Researcher: This site on a cupin domain-containing protein from Cantharellales, annotated as an (S)-ureidoglycine aminohydrolase, mixes acidic side chains with exposed backbone and hydrophobic patches. How can a nanobody cover it while satisfying the polar groups it takes out of water?

The target is: MRGGQLTISWLRITLIAIKLPVTNQINAGAQANFPLPNIGPGAALDDVFTSKDEDKPISGGLFTMVKADEPLVYTYGYHELKIILEGEIHLEDAAKPGEVIKAKAGDVLRIEKGTTVKFTSPTQGKGV

The starting nanobody is: QLQLVESGGGLVQAGGSLRLSCTASGRSKVMGWFRQGPGKEREFVARIYLKEGYIYYADSVKGRFTISRDNAKNTLYLQMNSLKSEDTAVYYCAARLFSAGSDEDDYKSWGKGTRVTVSS

Predicted structure:
């Protein structure tokens, strides 16, 4: 039954969002204090929160780089948005060699599914 | 660099049970089981999110298979009950460093597999 959705669908979405109980959680001080295990050359990462969704989970976590002799190389099977919180993190798409993105604190990044990225830092950096 | 070693495969009659084990050499965020039947593409069977405890199954195994883990032994299990001939496959243990994603390509560590044959 299709008829009746068109003019009221935004109201239904709003009402559903208002009525559903949401348990909010915080990891206070995570930027400074969340422990991060090493995952590769100069790189540490851990997830802080991962949503309960079978098909399209969302993970938020912290990622650090320090200067290292080799880049961290990762091929994405998902889309990612990242903000740099501290320092600098450099990204190079393996399909576009020589085109290095030099991200610094305050910058927001988009990485598309299927991209192989080489991550480095000239000093250190942290992002979410 | 994470090494995964499966065991527990074998020959079993339809309706029977087997328990597969996978011992891991290090830490990960998600571990799971995949399988590849004769002439078929590898397919997802089950996964567990090690920090959060979320568990997901392929529809074809729900109610028959149970994934679990022993953190002290760093070992993943797959209890397979009510086995059918369609469950005949090589079963692979796999692991992901990150919780993001759900595609097979996100599993960067794989075992060599253990063969399960279900006879009529």
């Amino acid at each position: 039954m299709r008829g009746g959705q068109l003019t009221i669908s935004w109201l239904r979405i709003t009402l559903i969002a208002i009525k559903l109980p949401v348990t909010n959680q915080i990891n206070a001080g995570a930027q400074a204090n969340f422990p991060l295990p090493n995952i590769g050359p100069g790189a540490a990462l851990d997830d802080v929160f991962t949503s309960k969704d079978e098909d399209k989970p969302i993970s938020g976590g912290l990622f650090t780089m320090v200067k290292a002799d080799e880049p961290l190389v990762y091929t994405y099977g998902y889309h990612e948005l990242k903000i740099i919180l501290e320092g600098e993190i450099h990204l190079e798409d393996a399909a576009k060699p020589g085109e290095v993105i030099k991200a610094k604190a305050g910058d927001v990044l988009r990485i598309e599914k299927g991209t192989t990225v080489k991550f480095t830092s000239p000093t250190q950096g942290k992002g979410v | 660099q994470l090494q995964l070693v499966e065991s527990g495969g074998g020959l079993v009659q339809a309706g029977g049970s087997l328990r597969l084990s996978c011992t891991a050499s290090g830490r990960s965020k998600v571990m799971g089981w995949f399988r590849q039947g004769p002439g078929k593409e590898r397919e997802f069977v089950a996964r567990i999110y090690l920090k959060e405890g979320y568990i997901y199954y392929a529809d074809s195994v729900k109610g028959r298979f149970t994934i679990s883990r022993d953190n002290a032994k760093n070992t993943l299990y797959l209890q397979m009950n009510s086995l059918k001939s369609e469950d005949t496959a090589v079963y692979y243990c796999a692991a992901r460093l990150f919780s993001a994603g759900s595609d097979e390509d996100d599993y960067k560590s794989w075992g060599k597999g253990t063969r399960v044959t279900v006879s009529s």

Modeller: Every structure and outcome here reflects a computed view of the interface, with nothing measured at the bench. Numbering runs sequentially along each chain, and residues are the binder's unless I assign them to the target.

Researcher: What happens with Y54T and F98M together?

Modeller: The design scores far below the start. Y54 hydrogen-bonds to the backbone of target T50 and rests against target S51 and K52, while F98 meets target I39, L45 and Y74. Without the two rings there is no reliable placement, and neither substitution can be blamed alone.

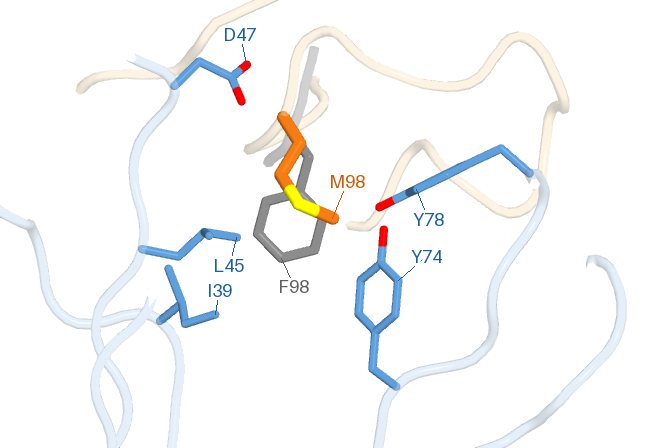
F98M near target I39, L45, D47, Y74 and Y78, with the old side chain gray, the new one orange and target residues blue. Dashes in these pictures mark polar contacts in a single prediction; some don't hold up in repeat predictions, and the text doesn't count them.

Researcher: What about L97I?

Modeller: Predicted affinity is essentially unchanged, so the start remains the current lead. Neither isomer keeps steady contact with the target, which probably explains the tie.

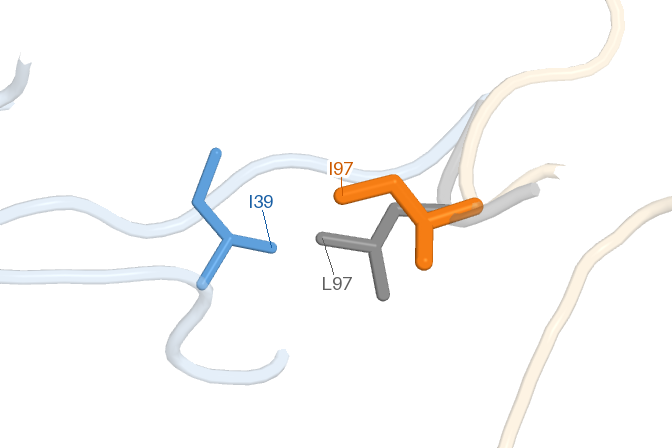
L97I beside target I39.

Researcher: And A100E?

Modeller: It scores level with the current lead and is not kept. Glutamate still lies against target Y78, but the backbone hydrogen bond to target S59 disappears. Other gains and losses may cancel: E52 bonds to target T50, for instance, while F98 trades target I39 and L45 for Y78.

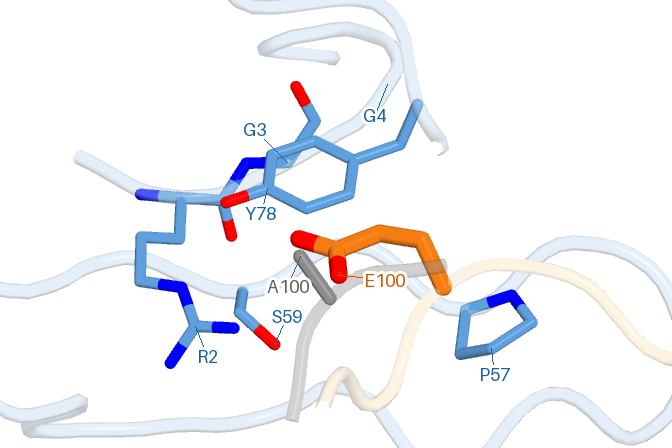
A100E with target residues including P57, S59 and Y78.

Researcher: How does Y49Q fare?

Modeller: It is expected to reduce affinity sharply. Tyrosine leans on target T50, whereas the glutamine design has no dependable pose. That contact alone hardly explains so large a drop.

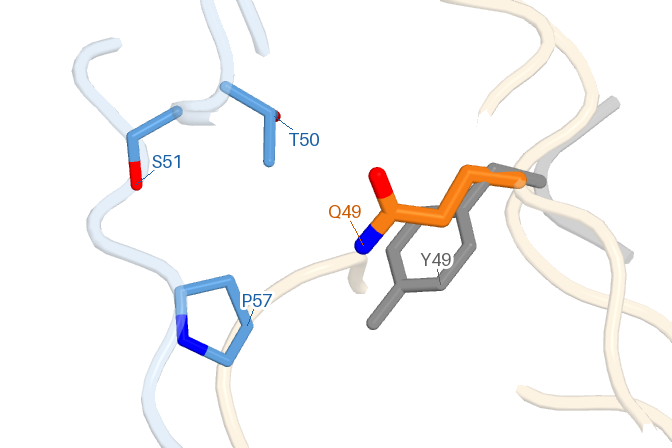
Y49Q near target T50, S51 and P57.

Researcher: What does S102L do?

Modeller: It is expected to enhance affinity, and this design becomes the current lead. Serine's hydrogen bond to the backbone of target D55 gives way to leucine packing against target D55 and P57, suggesting that this loop suits a nonpolar partner. S99 also shifts a hydrogen bond from target D47 to T50.

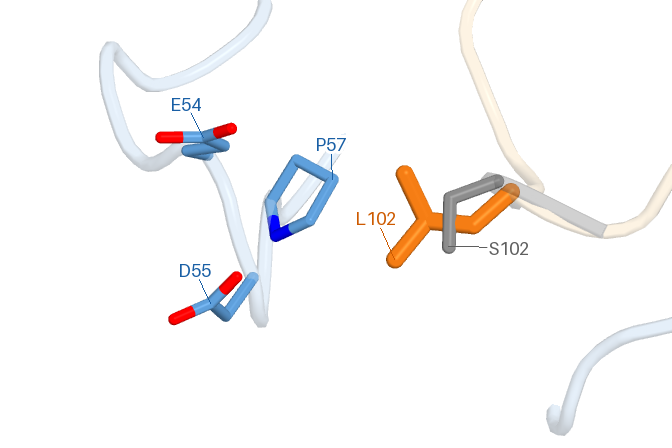
S102L beside target E54, D55 and P57.

Researcher: And E52S?

Modeller: That scores far below the current lead. E52 only grazes target T50, yet the serine design cannot be placed reliably. The contacts do not explain this.

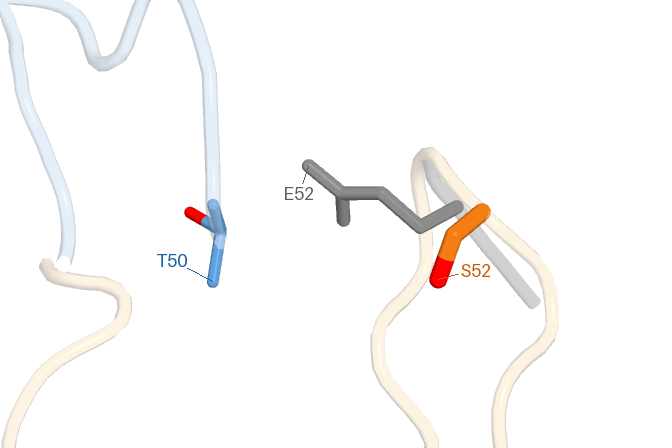
E52S laid onto the earlier design's pose, near target T50.

Researcher: What comes of Y54L?

Modeller: A large reduction in affinity is expected, with no convincing pose. Tyrosine covers target T50, S51 and K52 and bonds to the target backbone at T50. Leucine offers neither a flat ring nor a hydroxyl, so hydrophobicity alone seems insufficient.

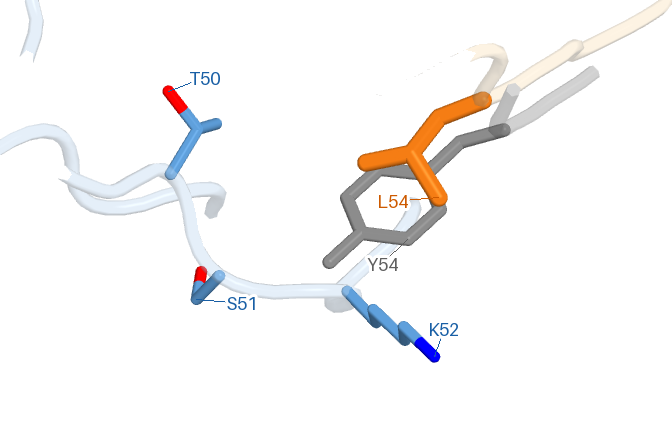
Y54L beside target T50, S51 and K52.

Researcher: How about E52Y, L97Y, G101T and D103L?

Modeller: Together they score far below the current lead. D103L removes a salt bridge to target K113, while the others add bulk where the binder only brushes target T50, D47 and Y78. Lost charge pairing or crowding could be responsible, but no trustworthy structure distinguishes them.

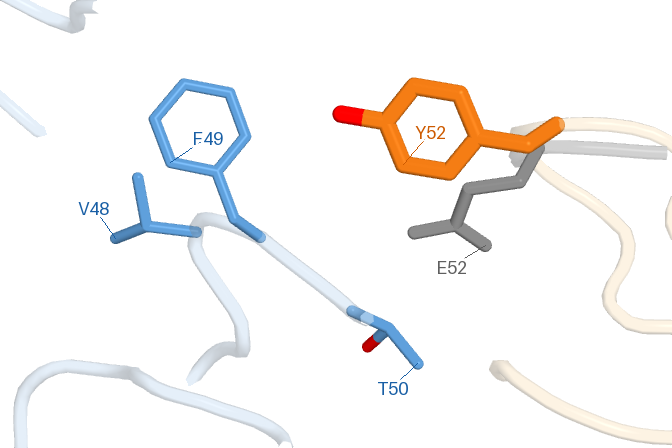
E52Y laid onto the earlier design's pose, near target V48, F49 and T50.

Researcher: And Y56V, S99T, G101L and K108E?

Modeller: This set is expected to reduce affinity greatly. In the current lead, Y56 meets target E54, S99 bonds to target D47 and T50, G101 skims target Y78, and K108 lies against target Y74. The new arrangement is uncertain, and the individual effects are inseparable.

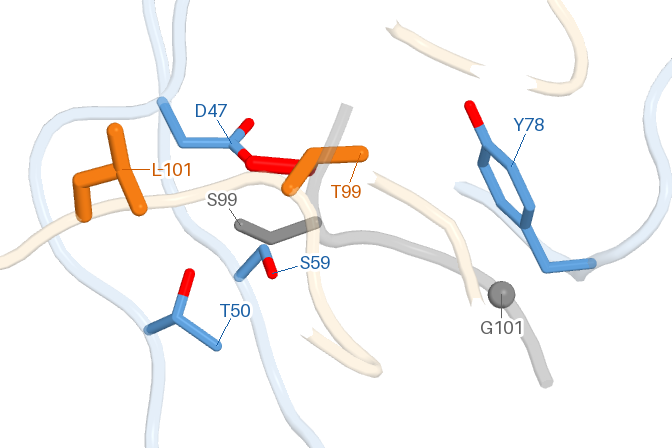
S99T and G101L near target D47, T50, S59 and Y78.

Researcher: What about F98R with D103E?

Modeller: The pair scores above the current lead and is carried forward. Arginine gives up phenylalanine's contacts with target I39 and Y74, retains target L45, and forms salt bridges with target D47 and E80, although target K82 brings a like charge close. Its long, positively tipped chain plausibly suits this partly greasy, partly acidic patch. E103 keeps the bridge to target K113 and adds packing there and on target G77, so either substitution may contribute.

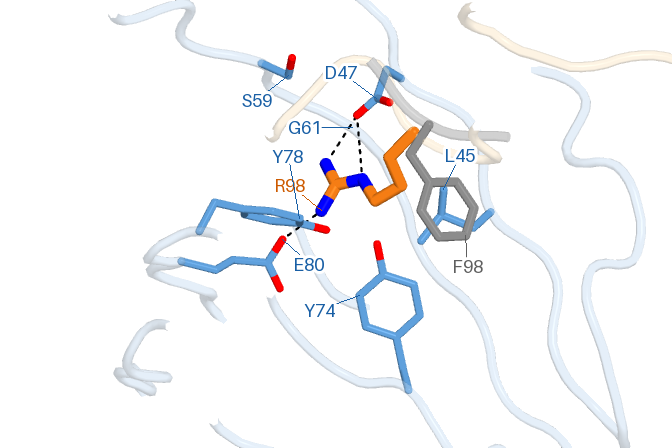
F98R among target residues including L45, D47, Y74, Y78 and E80.

Researcher: What follows from R47H, Y54K, R98K and D106Y?

Modeller: The design scores far below the current lead and lacks a credible pose. It alters R98's salt-bridging group and the side chains bonding to the target backbone at E54, T50 and G77. Losing Y54 might suffice, given Y54L, so lysine at 98 cannot be judged separately.

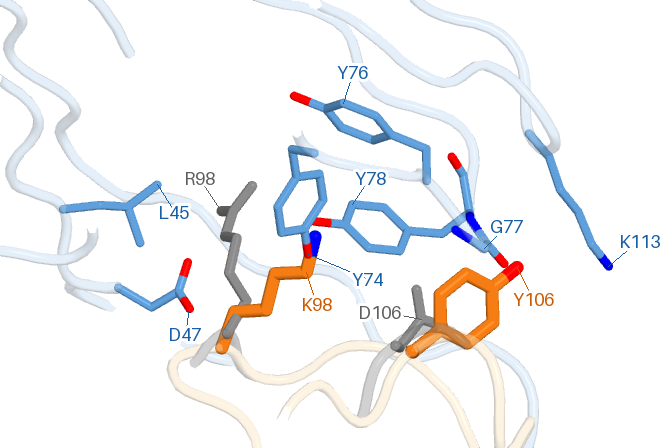
R98K and D106Y laid onto the earlier design's pose, with target residues including L45, D47, G77 and Y78.

Researcher: And K29D, Y56V, S99R and G101S?

Modeller: They are expected to reduce affinity steeply. K29D puts an acid where lysine pairs with target D46, Y56V shrinks the residue against target E54, and the others enlarge residues near target D47, T50 and Y78. Repulsion or crowding is plausible, but the placement is too uncertain to tell.

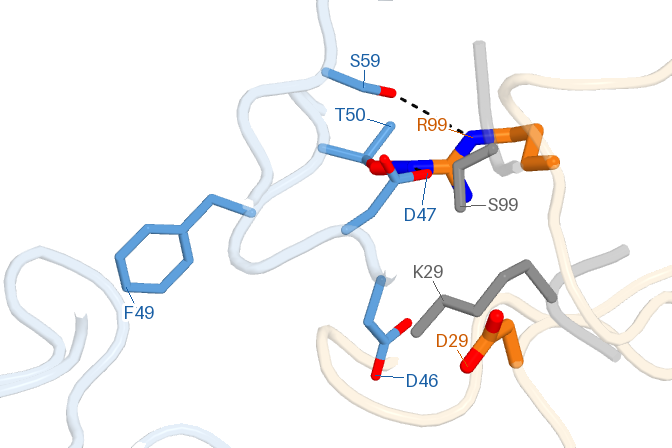
S99R and K29D near target D46, D47, F49, T50 and S59.

Researcher: How do K29G, L50V, A100L and E103D fare?

Modeller: This design scores above the current lead and replaces it. L100 loses alanine's backbone bond to target S59 but spreads across target P57, I58, S59 and Y78. G29 lets go of target D46, which K51 now bridges, and E52 gains a bond to the backbone of target T50. The restored D103 still pairs with target K113, while position 50 has no steady contact before or after. Broader packing at 100 may help, but its effect is not isolated.

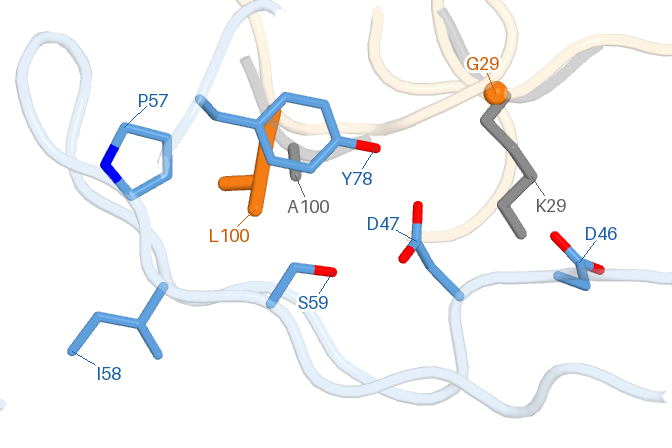
A100L and K29G with target D46, D47, P57, I58, S59 and Y78.

Researcher: What does S99D do?

Modeller: It is expected to enhance affinity and joins the current lead. Aspartate keeps the backbone bond to target D47 and the bond to target T50, but trades serine's side-chain bond to target D47 for packing. It also brings like charges together, and Y49 loses touch with target T50, so the contacts leave the gain unexplained.

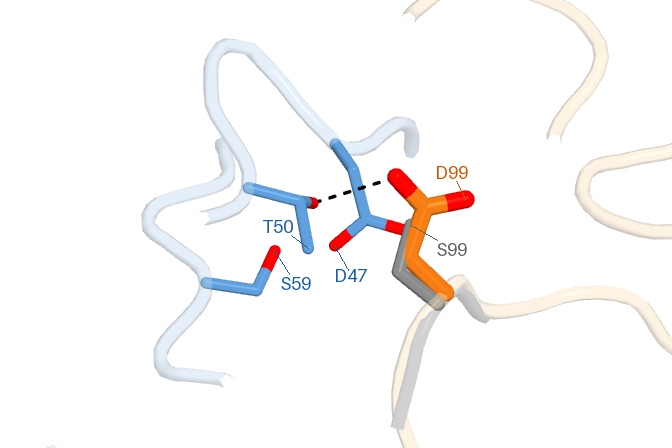
S99D beside target D47, T50 and S59.

Researcher: And R98S?

Modeller: It scores below the current lead, so arginine stays. Serine still touches target Y78 but loses the hydrogen bond to it, the salt bridges to target D47 and E80, and packing on target L45 and D47. Both reach and charge appear useful here.

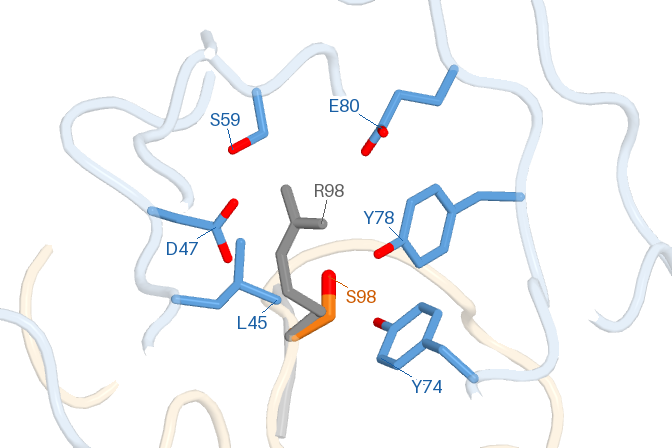
R98S among target residues including L45, D47, Y78 and E80.

Researcher: What about V30T with E52D?

Modeller: The pair is expected to reduce affinity severely, leaving no well-defined complex. V30 has no lasting target contact, whereas E52 rests on target T50 and bonds to its backbone. Aspartate may be too short, which would fit E52S, though V30T could also matter.

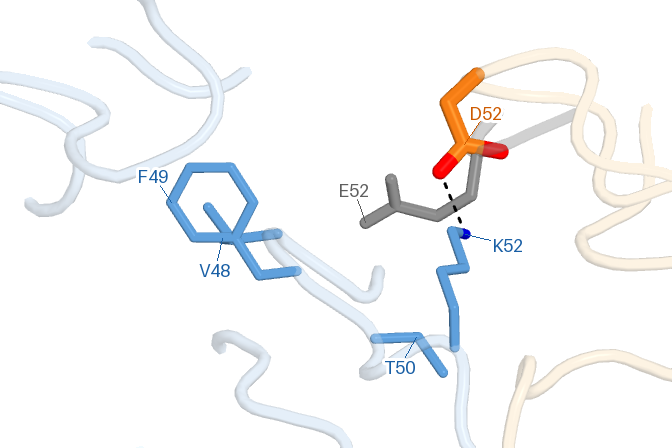
E52D near target V48, F49, T50 and K52.

Researcher: Which design is best overall?

Modeller: The one carrying K29G, L50V, F98R, S99D, A100L and S102L scores far above the start, with a confidently predicted interface.

Its sequence is: QLQLVESGGGLVQAGGSLRLSCTASGRSGVMGWFRQGPGKEREFVARIYVKEGYIYYADSVKGRFTISRDNAKNTLYLQMNSLKSEDTAVYYCAARLRDLGLDEDDYKSWGKGTRVTVSS

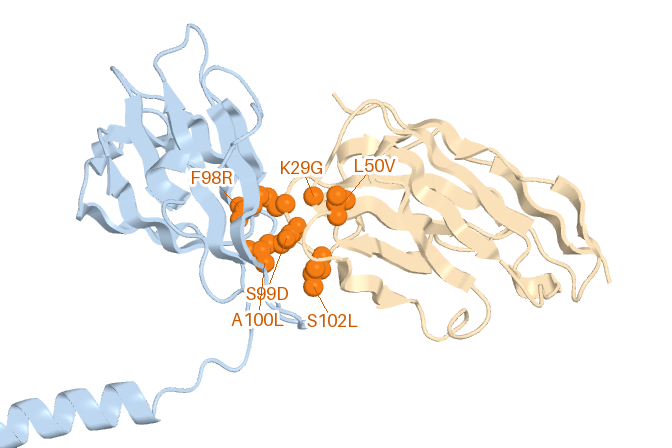
The final complex, with the target pale blue, the binder pale orange and side chains that differ from the start as orange spheres.

Researcher: What does this target want from a binder?

Modeller: The predictions favor arginine at 98, reaching past target L45 to the target acids D47 and E80, and tyrosine at 54, glutamate at 52 and aspartate at 99 around target T50. Near target P57 they favor leucine at 102 and, less certainly, at 100. K51 and D103 pair with target D46 and K113, while R47 and Y56 hold target E54, though none of these is tested alone.

They argue against shortening the side chains at 52 or 98 and against giving up the tyrosines at 54 or 49, even though Y49 has no steady contact in the best design. Avoid choosing by charge alone, since the favored design places both an arginine and an aspartate beside target D47.